The starting design was a 79-residue minibinder against ribosome hibernation promoting factor from Planctomycetota. Its third strand lay alongside an exposed target strand, extending the sheet and pointing side chains toward a neighbouring helix. All structures and outcomes here came from computational prediction and were not tested experimentally.

Target sequence: MAECEGSSLNIIVSGRHLSITDAIKSYAEKKVQKLEKYFDRLIKVQVNLDVESERHRAEMIVSATKGSVLIAEVIDHNIYAAIDRATDKLERQLTRHKEKLHQKRPRRGTPSAGPPEGL

Starting binder sequence: GMTLEVTLYDEDGREYRYRREHDASSEEGRREFIRRAAEAKREILESAGVSPEKIRSVEYILDGFLSPELVEELRERLA

The predicted pose of the binder on its target:
Amino acid sequence: MAECEGSSLNIIVSGRHLSITDAIKSYAEKKVQKLEKYFDRLIKVQVNLDVESERHRAEMIVSATKGSVLIAEVIDHNIYAAIDRATDKLERQLTRHKEKLHQKRPRRGTPSAGPPEGL
Amino acid sequence: GMTLEVTLYDEDGREYRYRREHDASSEEGRREFIRRAAEAKREILESAGVSPEKIRSVEYILDGFLSPELVEELRERLA
């Protein structure tokens, strides 16, 4: 985390059935940029926004190093609320995914049993 | 192998989980994996008898090496 080496996260914001204003784009970019504090090897986030009637959909497709892809899609009554909730879901997914990949998740207090004797 | 995990959440908070492993060592296998990922939501809903309109959120985790080209194909299929 402390040793960020200059690659910028590629964030793309697209809309279907709505015009992407500077306000919406900036909001989505700002929310998504915060994901880098959880997983510093993100490659790209594609944000797809759509409004059909009262259903506001935010879909975020995250590409991470080692070829993993995480996607969160949320439907809400407000496009900003959909963006917020989709980002929150991705944050939780990335945190759990990072724990699986980095093995740096020692539990406080209880040491693990020895390695299995398997073949 | 490549792993696909999909979770649907309906308006009542119910979860519908789908997990598959796929041998995607060939390019044809990787394209089939993408095709299955794009169809997963429909398959879950049909199997569970749940109306798509009740779904409020969806999560996907595709674990394995996916080229940028395949990621773009997935995005297009999900659109």

Binder Arg56, Val58, Tyr60 and Leu62 made backbone hydrogen bonds with target Ile75, Glu73, Ile71 and Val69, respectively. Between them, Ser57, Glu59 and Asp63 reached the target helix, and a loop and helix followed the strand. Below, residues are the binder's unless marked as the target's, and the parent is the best design up to that point.

## Design 1

Glu59Lys replaced a salt bridge to target Lys89, Tyr60Lys removed a ring resting on target Ile71, and Leu78Met altered a marginal helix contact. The design scored far below the parent. No reliable pose emerged, perhaps because Lys59 would face another positive charge and Lys60 would suit a hydrophobic patch poorly.

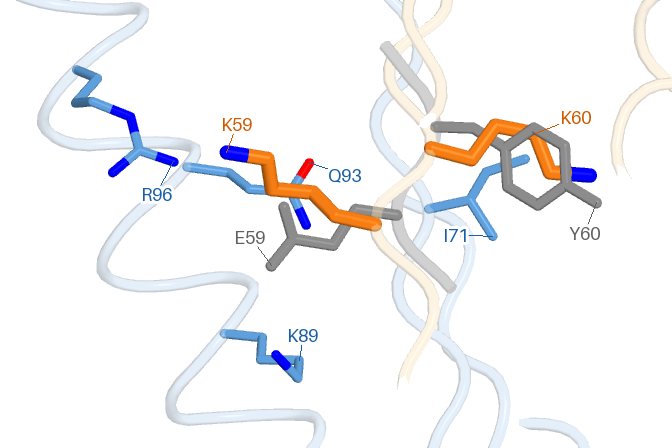
Glu59Lys and Tyr60Lys overlaid on the parent's pose near target Ile71, Lys89 and Gln93, with old side chains gray, new ones orange and target residues blue. In every panel, a dashed line is a polar contact in that particular model; the text follows the consensus of the predictions, so the two can differ.

## Design 2

Gly64Pro and Phe65Asn changed loop residues that only brushed target Lys66 and Gly67. The modelled interaction became much weaker. Contacts hardly changed and did not explain this, though proline may have restricted a turn that needed glycine's flexibility.

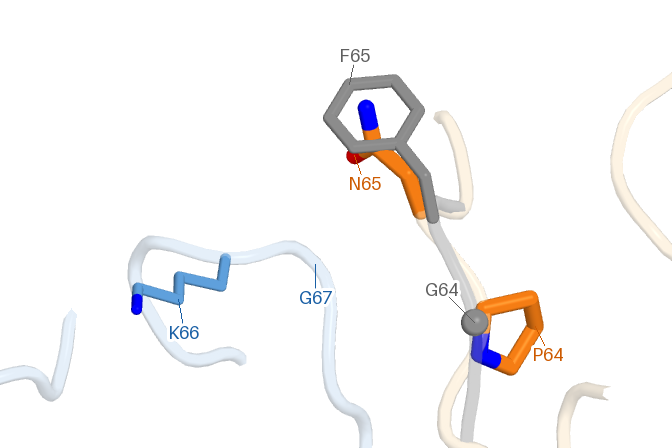
Gly64Pro and Phe65Asn beside target Lys66 and Gly67.

## Design 3

Val58His, Tyr60Ile and Leu62Ile changed the residues paired with target Glu73, Ile71 and Val69. Predicted binding was far weaker. The pairing survived and His58 hydrogen-bonded to target Glu73, but Lys41 lost its salt bridge to that residue, and Leu66 lost its hold on target Gly67 and Val69. Those losses may have outweighed the new bond.

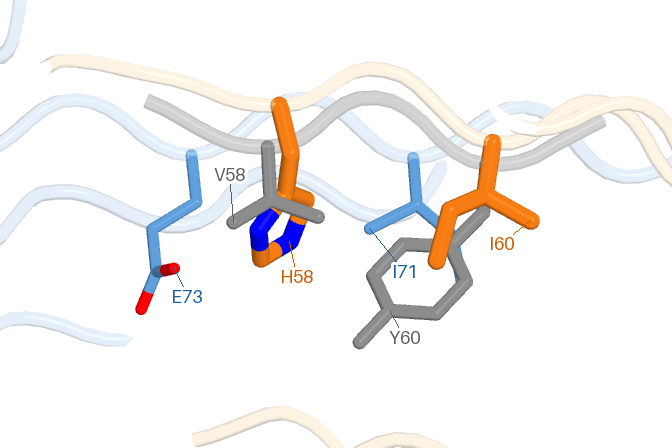
Tyr60Ile and Val58His with target Ile71 and Glu73.

## Design 4

Glu53Pro altered a loop residue with a backbone hydrogen bond to target Arg55. Leu66Tyr replaced a leucine that bonded to the backbone of target Gly67 and lay against target Val69. Together they were predicted to be very harmful. Neither new residue held a firm contact, suggesting that both ends of the strand had loosened.

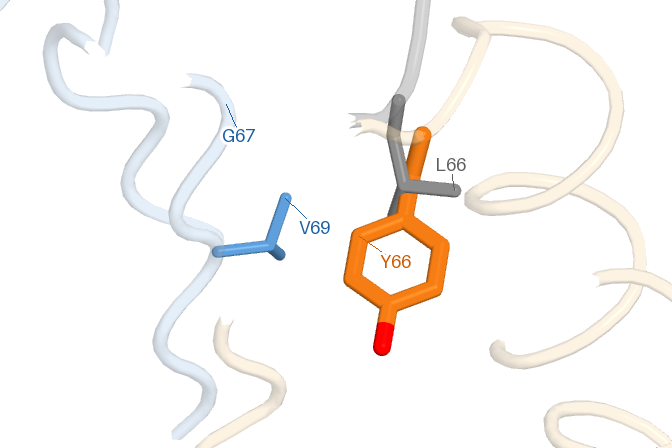
Leu66Tyr near target Gly67 and Val69.

## Design 5

Ser57Tyr replaced a hydrogen bond partner of target Lys89, Phe65Ser changed a slight loop contact, and Arg75Ser shortened a side chain lying against target Gln46 and Ile61. This design scored below the parent. Ser75 found target Asn48, but Tyr57 made no hydrogen bond to target Lys89, and Glu59 lost its salt bridge there. Leaving that lysine without polar partners was a plausible cost.

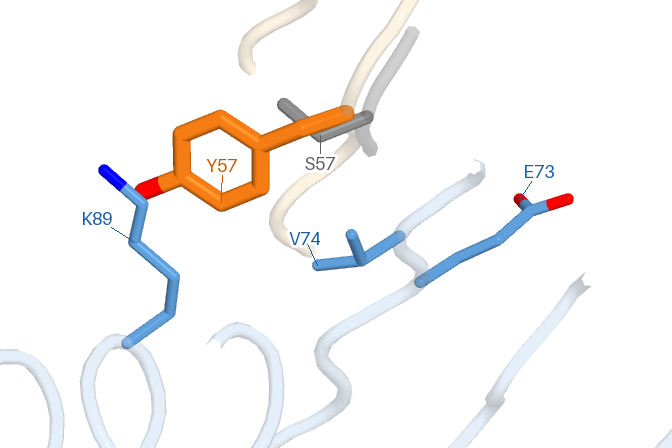
Ser57Tyr beside target Glu73, Val74 and Lys89.

## Design 6

Glu5Arg changed a residue grazing target Lys100, Arg56His removed a positive charge near target Arg55, and Leu66Arg replaced the leucine on target Val69. The modelled interaction weakened. His56 hydrogen-bonded to target Arg85, but Arg5 introduced a new pair of like charges with target Lys100. Arg66 also lost the leucine's packing, and its backbone bond to target Gly67 passed to Gly64 and Phe65. Either drawback could have contributed.

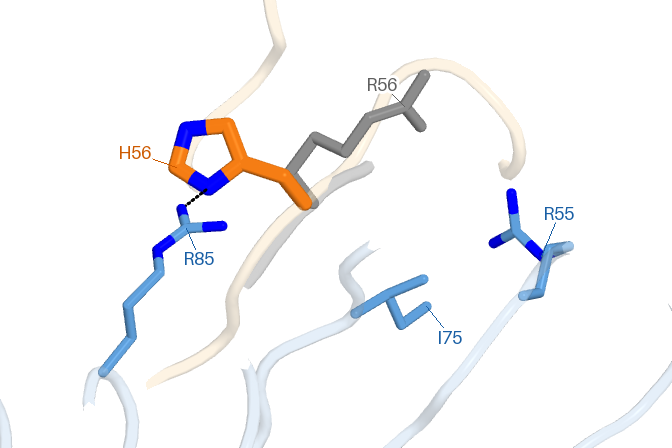
Arg56His with target Arg55, Ile75 and Arg85.

## Design 7

Lys41Leu removed the salt bridge to target Glu73, Ile55Val trimmed a residue just reaching target Ile75, and Arg56Gln neutralized the charge near target Arg55. The design was predicted to bind much more weakly. Gln56 kept its backbone bond and new salt bridges formed elsewhere, but Leu41 made no lasting contact, and the hydrogen bonds from Ser57 and Leu66 disappeared. Relieving the repulsion apparently could not compensate.

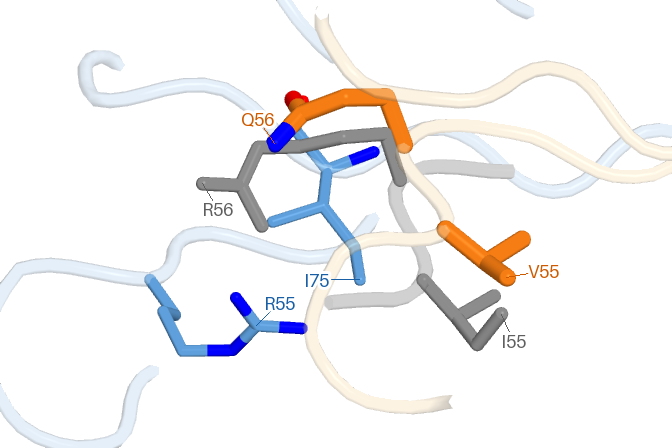
Arg56Gln and Ile55Val near target Arg55 and Ile75.

## Design 8

Glu59Phe replaced the acid paired with target Lys89, and Tyr60Ile replaced the ring on target Ile71. The pair scored well below the parent. Phe59 lay against target Ala72 and Lys89 but could not form a salt bridge, while Ile60 kept only its backbone bond. Lost charge pairing and lost packing probably both mattered.

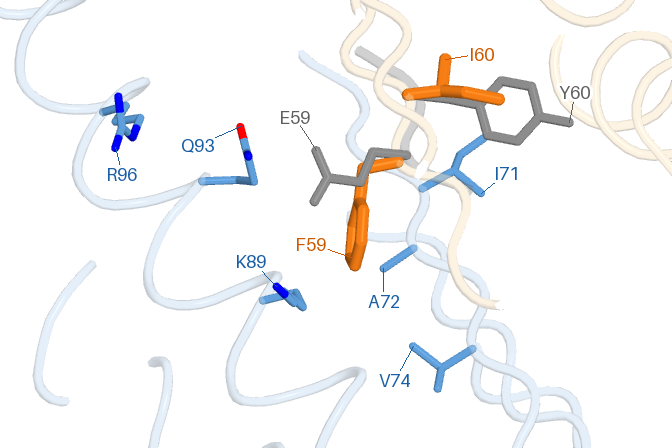
Glu59Phe and Tyr60Ile with target Ile71, Ala72 and Lys89.

## Design 9

Glu5Val changed the acid grazing target Lys100, and Tyr60Ile again replaced the tyrosine on target Ile71. Predicted binding fell sharply. Ile60 still touched target Ile71, Val5 had no stable contact, and Ser57 lost its hydrogen bond. Since Ile60 recurred in three much weaker designs, the smaller side chain was a likely cause, although it was never tried alone.

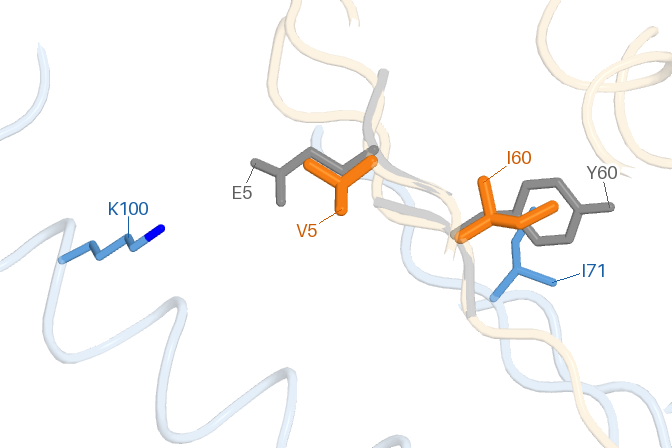
Tyr60Ile and Glu5Val with target Ile71 and Lys100.

## Design 10

Ser57Glu changed the serine touching target Val74 and Lys89. Asp63Leu replaced an acid that hydrogen-bonded to target Ser68 and rested on target His97. The design was predicted to bind more tightly and became the parent, carrying both mutations forward.

Glu57 formed salt bridges with target Arg85 and Lys89, while Leu63 nestled against target His97, Lys100 and Leu101. An acid between two bases and a leucine on a largely nonpolar surface both made chemical sense, so the credit could not be divided. The gain came despite the loss of the Lys41 salt bridge.

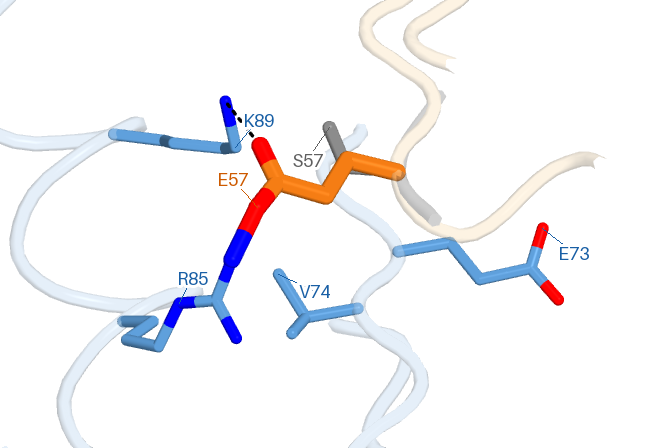
Ser57Glu among target Val74, Arg85 and Lys89.

## Design 11

Glu57Asn neutralized the partner of target Arg85 and Lys89, Ile61Asn replaced a residue lying on target Leu70 and Gln93, and Leu62Met changed the one paired with target Val69. The modelled interaction got far weaker. Met62 added packing on target Val69 and Ile71, but Asn57 made neither salt bridge and Asn61 lost target Gln93. The asparagines probably offered too little charge at 57 and too little hydrophobic surface at 61.

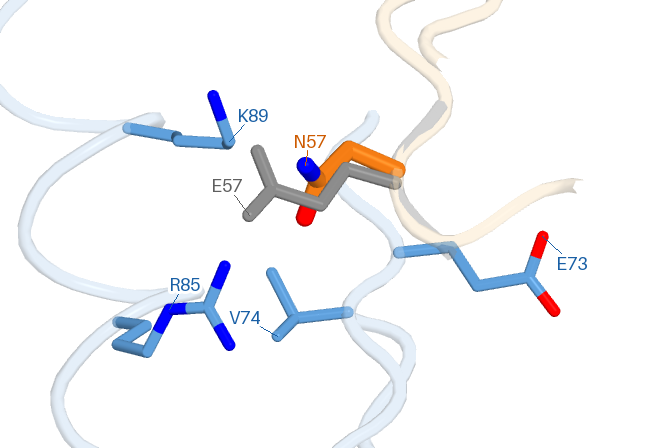
Glu57Asn near target Val74, Arg85 and Lys89.

## Design 12

Lys41Tyr changed a residue now only skimming target Glu73, Glu57Met replaced the doubly salt-bridged acid, and Val58Tyr enlarged the residue paired with target Glu73. The design scored far below the parent, and its placement was uncertain. Methionine could not supply the lost charge, and the tyrosines may have crowded the strand edge.

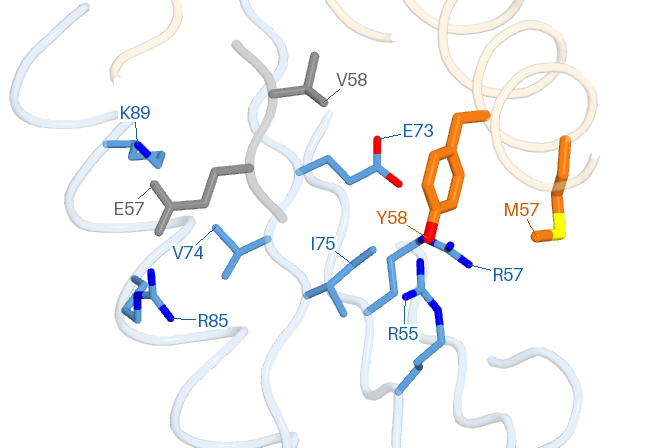
Val58Tyr and Glu57Met overlaid on the parent's pose near target Glu73, Arg85 and Lys89.

## Design 13

Arg56Lys changed a residue packed against target Ile75, and Glu57Leu replaced the acid between target Arg85 and Lys89. The pair was predicted to be harmful. Lys56 lost that packing yet stayed near target Arg55. Leu57 still touched target Val74 and Lys89, but both its predecessor's salt bridges went, as did Glu59's to target Lys89. Packing alone seemed a poor substitute for charge here.

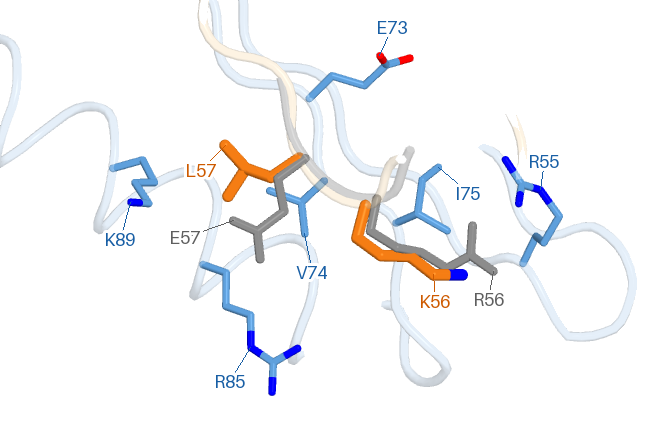
Arg56Lys and Glu57Leu with target Arg55, Ile75, Arg85 and Lys89.

## Design 14

Glu5Tyr altered a faint contact with target His97, Val58Leu changed the strand partner of target Glu73, and Glu59Arg reversed a charge paired with target Lys89 and Arg92. Binding was predicted to be much weaker. Tyr5 made no steady contact, and Leu58 kept its backbone bond. Arg59 reached the backbone of target Leu119 but formed neither salt bridge, which again suggested that this basic surface favored an acid.

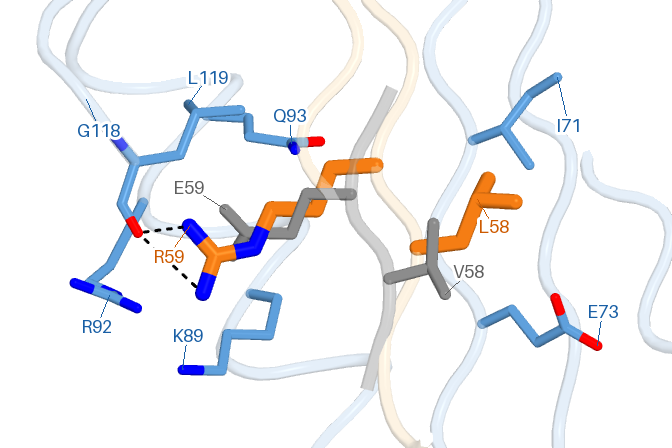
Glu59Arg and Val58Leu with target Glu73, Lys89, Arg92 and Leu119.

## Design 15

Tyr60Arg replaced the ring on target Ile71, and Leu63Phe enlarged the residue against target His97, Lys100 and Leu101. Phe65Glu replaced a ring that in this parent lay on target Lys66, Lys104, Arg105 and Pro106. The design scored far lower, with no dependable pose. Putting charges at two packing positions was a possible cause, as was crowding at 63.

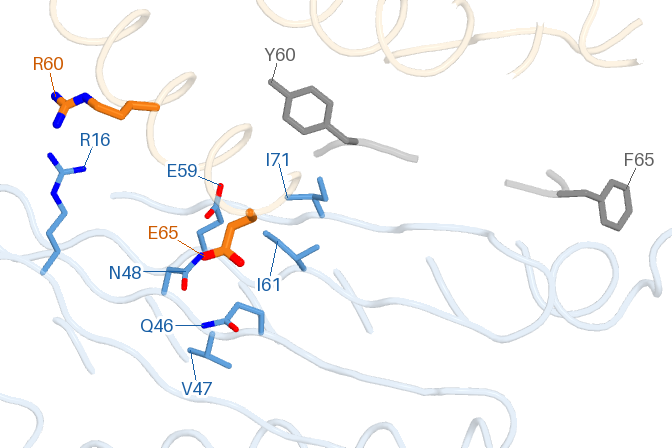
Phe65Glu and Tyr60Arg overlaid on the parent's pose, with target Gln46, Glu59, Ile61 and Ile71.

## Design 16

Tyr60Trp enlarged the ring on target Ile71, while Arg19Phe and Ala79Gln changed residues with no stable target contact. The modelled interaction got stronger, and all three mutations passed into the new parent.

Trp60 kept the backbone bond and covered target Val69 as well as Ile71, and Val58 gained packing against target Glu73. The broad indole ring was the likeliest contributor, since Phe19 and Gln79 still made no lasting contact, though indirect effects from them could not be excluded.

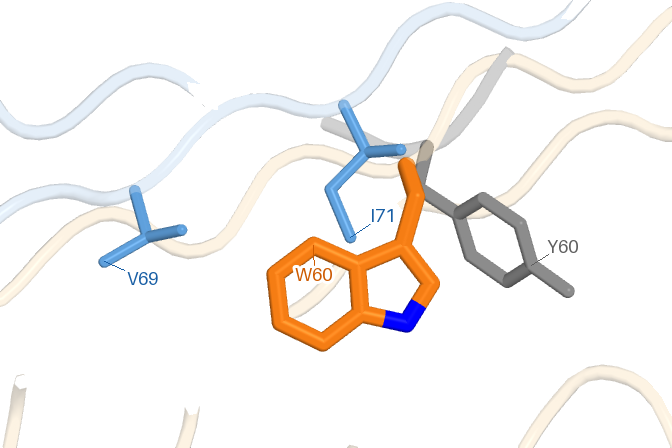
Tyr60Trp with target Val69 and Ile71.

## Design 17

Asp23Asn changed a loop residue with no steady target contact, and Val58Tyr replaced the valine paired with and packed against target Glu73. They were predicted to be strongly harmful. As in the earlier Tyr58 design, no credible pose was found, suggesting that the ring fitted this position badly.

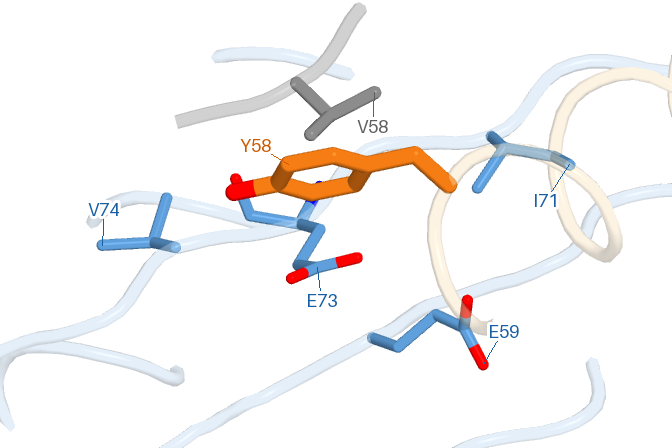
Val58Tyr overlaid on the parent's pose near target Ile71, Glu73 and Val74.

## Design 18

Glu21Ser changed a residue brushing target Ser112 to Gly114, and Leu66Asp replaced the leucine packed on and hydrogen-bonded to target Gly67. The result scored far below the parent. The binder shifted, Ser21 made no steady contact, Asp66 lost the backbone bond, and Trp60 slipped off target Val69. Tyrosine and arginine at 66 had also lost that bond, so leucine probably helped seat the loop.

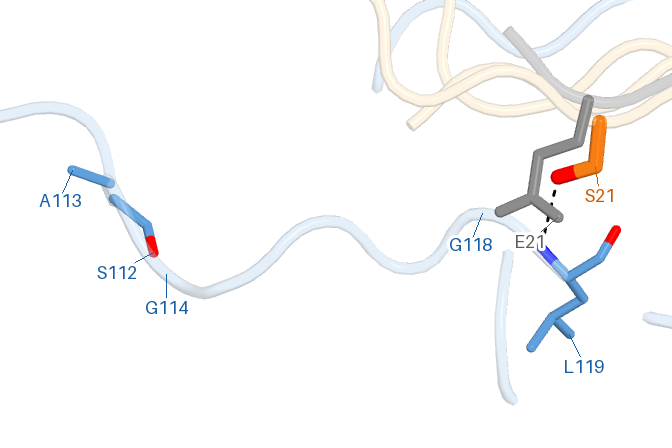
Glu21Ser near target Ser112, Ala113 and Gly114.

## What the predictions favored

Design 16 was the best overall, scoring above the start with a confidently predicted interface. It carried Arg19Phe, Ser57Glu, Tyr60Trp, Asp63Leu and Ala79Gln.

Final binder sequence: GMTLEVTLYDEDGREYRYFREHDASSEEGRREFIRRAAEAKREILESAGVSPEKIREVEWILLGFLSPELVEELRERLQ

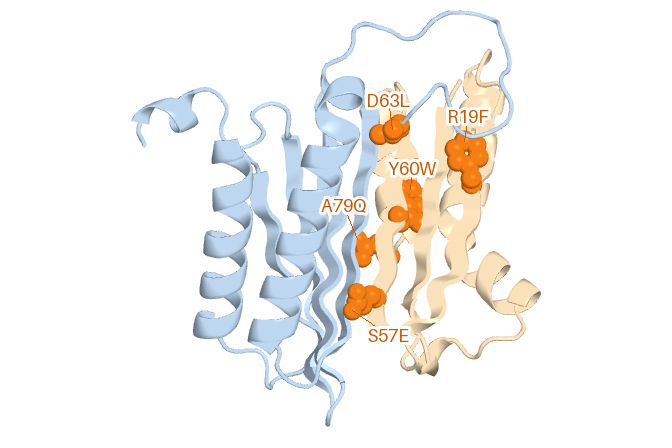
The final complex, with the target pale blue, the binder pale orange and side chains that differ from the start as orange spheres.

The predictions favored a strand paired with target Val69 to Ile75 through binder positions 56, 58, 60 and 62. Toward the target helix, they favored glutamates at 57 and 59 beside target Lys89, then isoleucine at 61 and leucine at 63 along the surface from target Gln93 to Leu101. On the other face, they favored compact valine at 58 and a large aromatic at 60 over target Val69 and Ile71. The better designs also kept Gly64, Phe65 and Leu66 in the following loop.

Predicted binding fell in designs that removed the acid at 57 or 59, enlarged 58, put a smaller or charged residue at 60, or replaced those loop residues. Every design combined mutations, so these recurring patterns were firmer guides to what to avoid than any single result.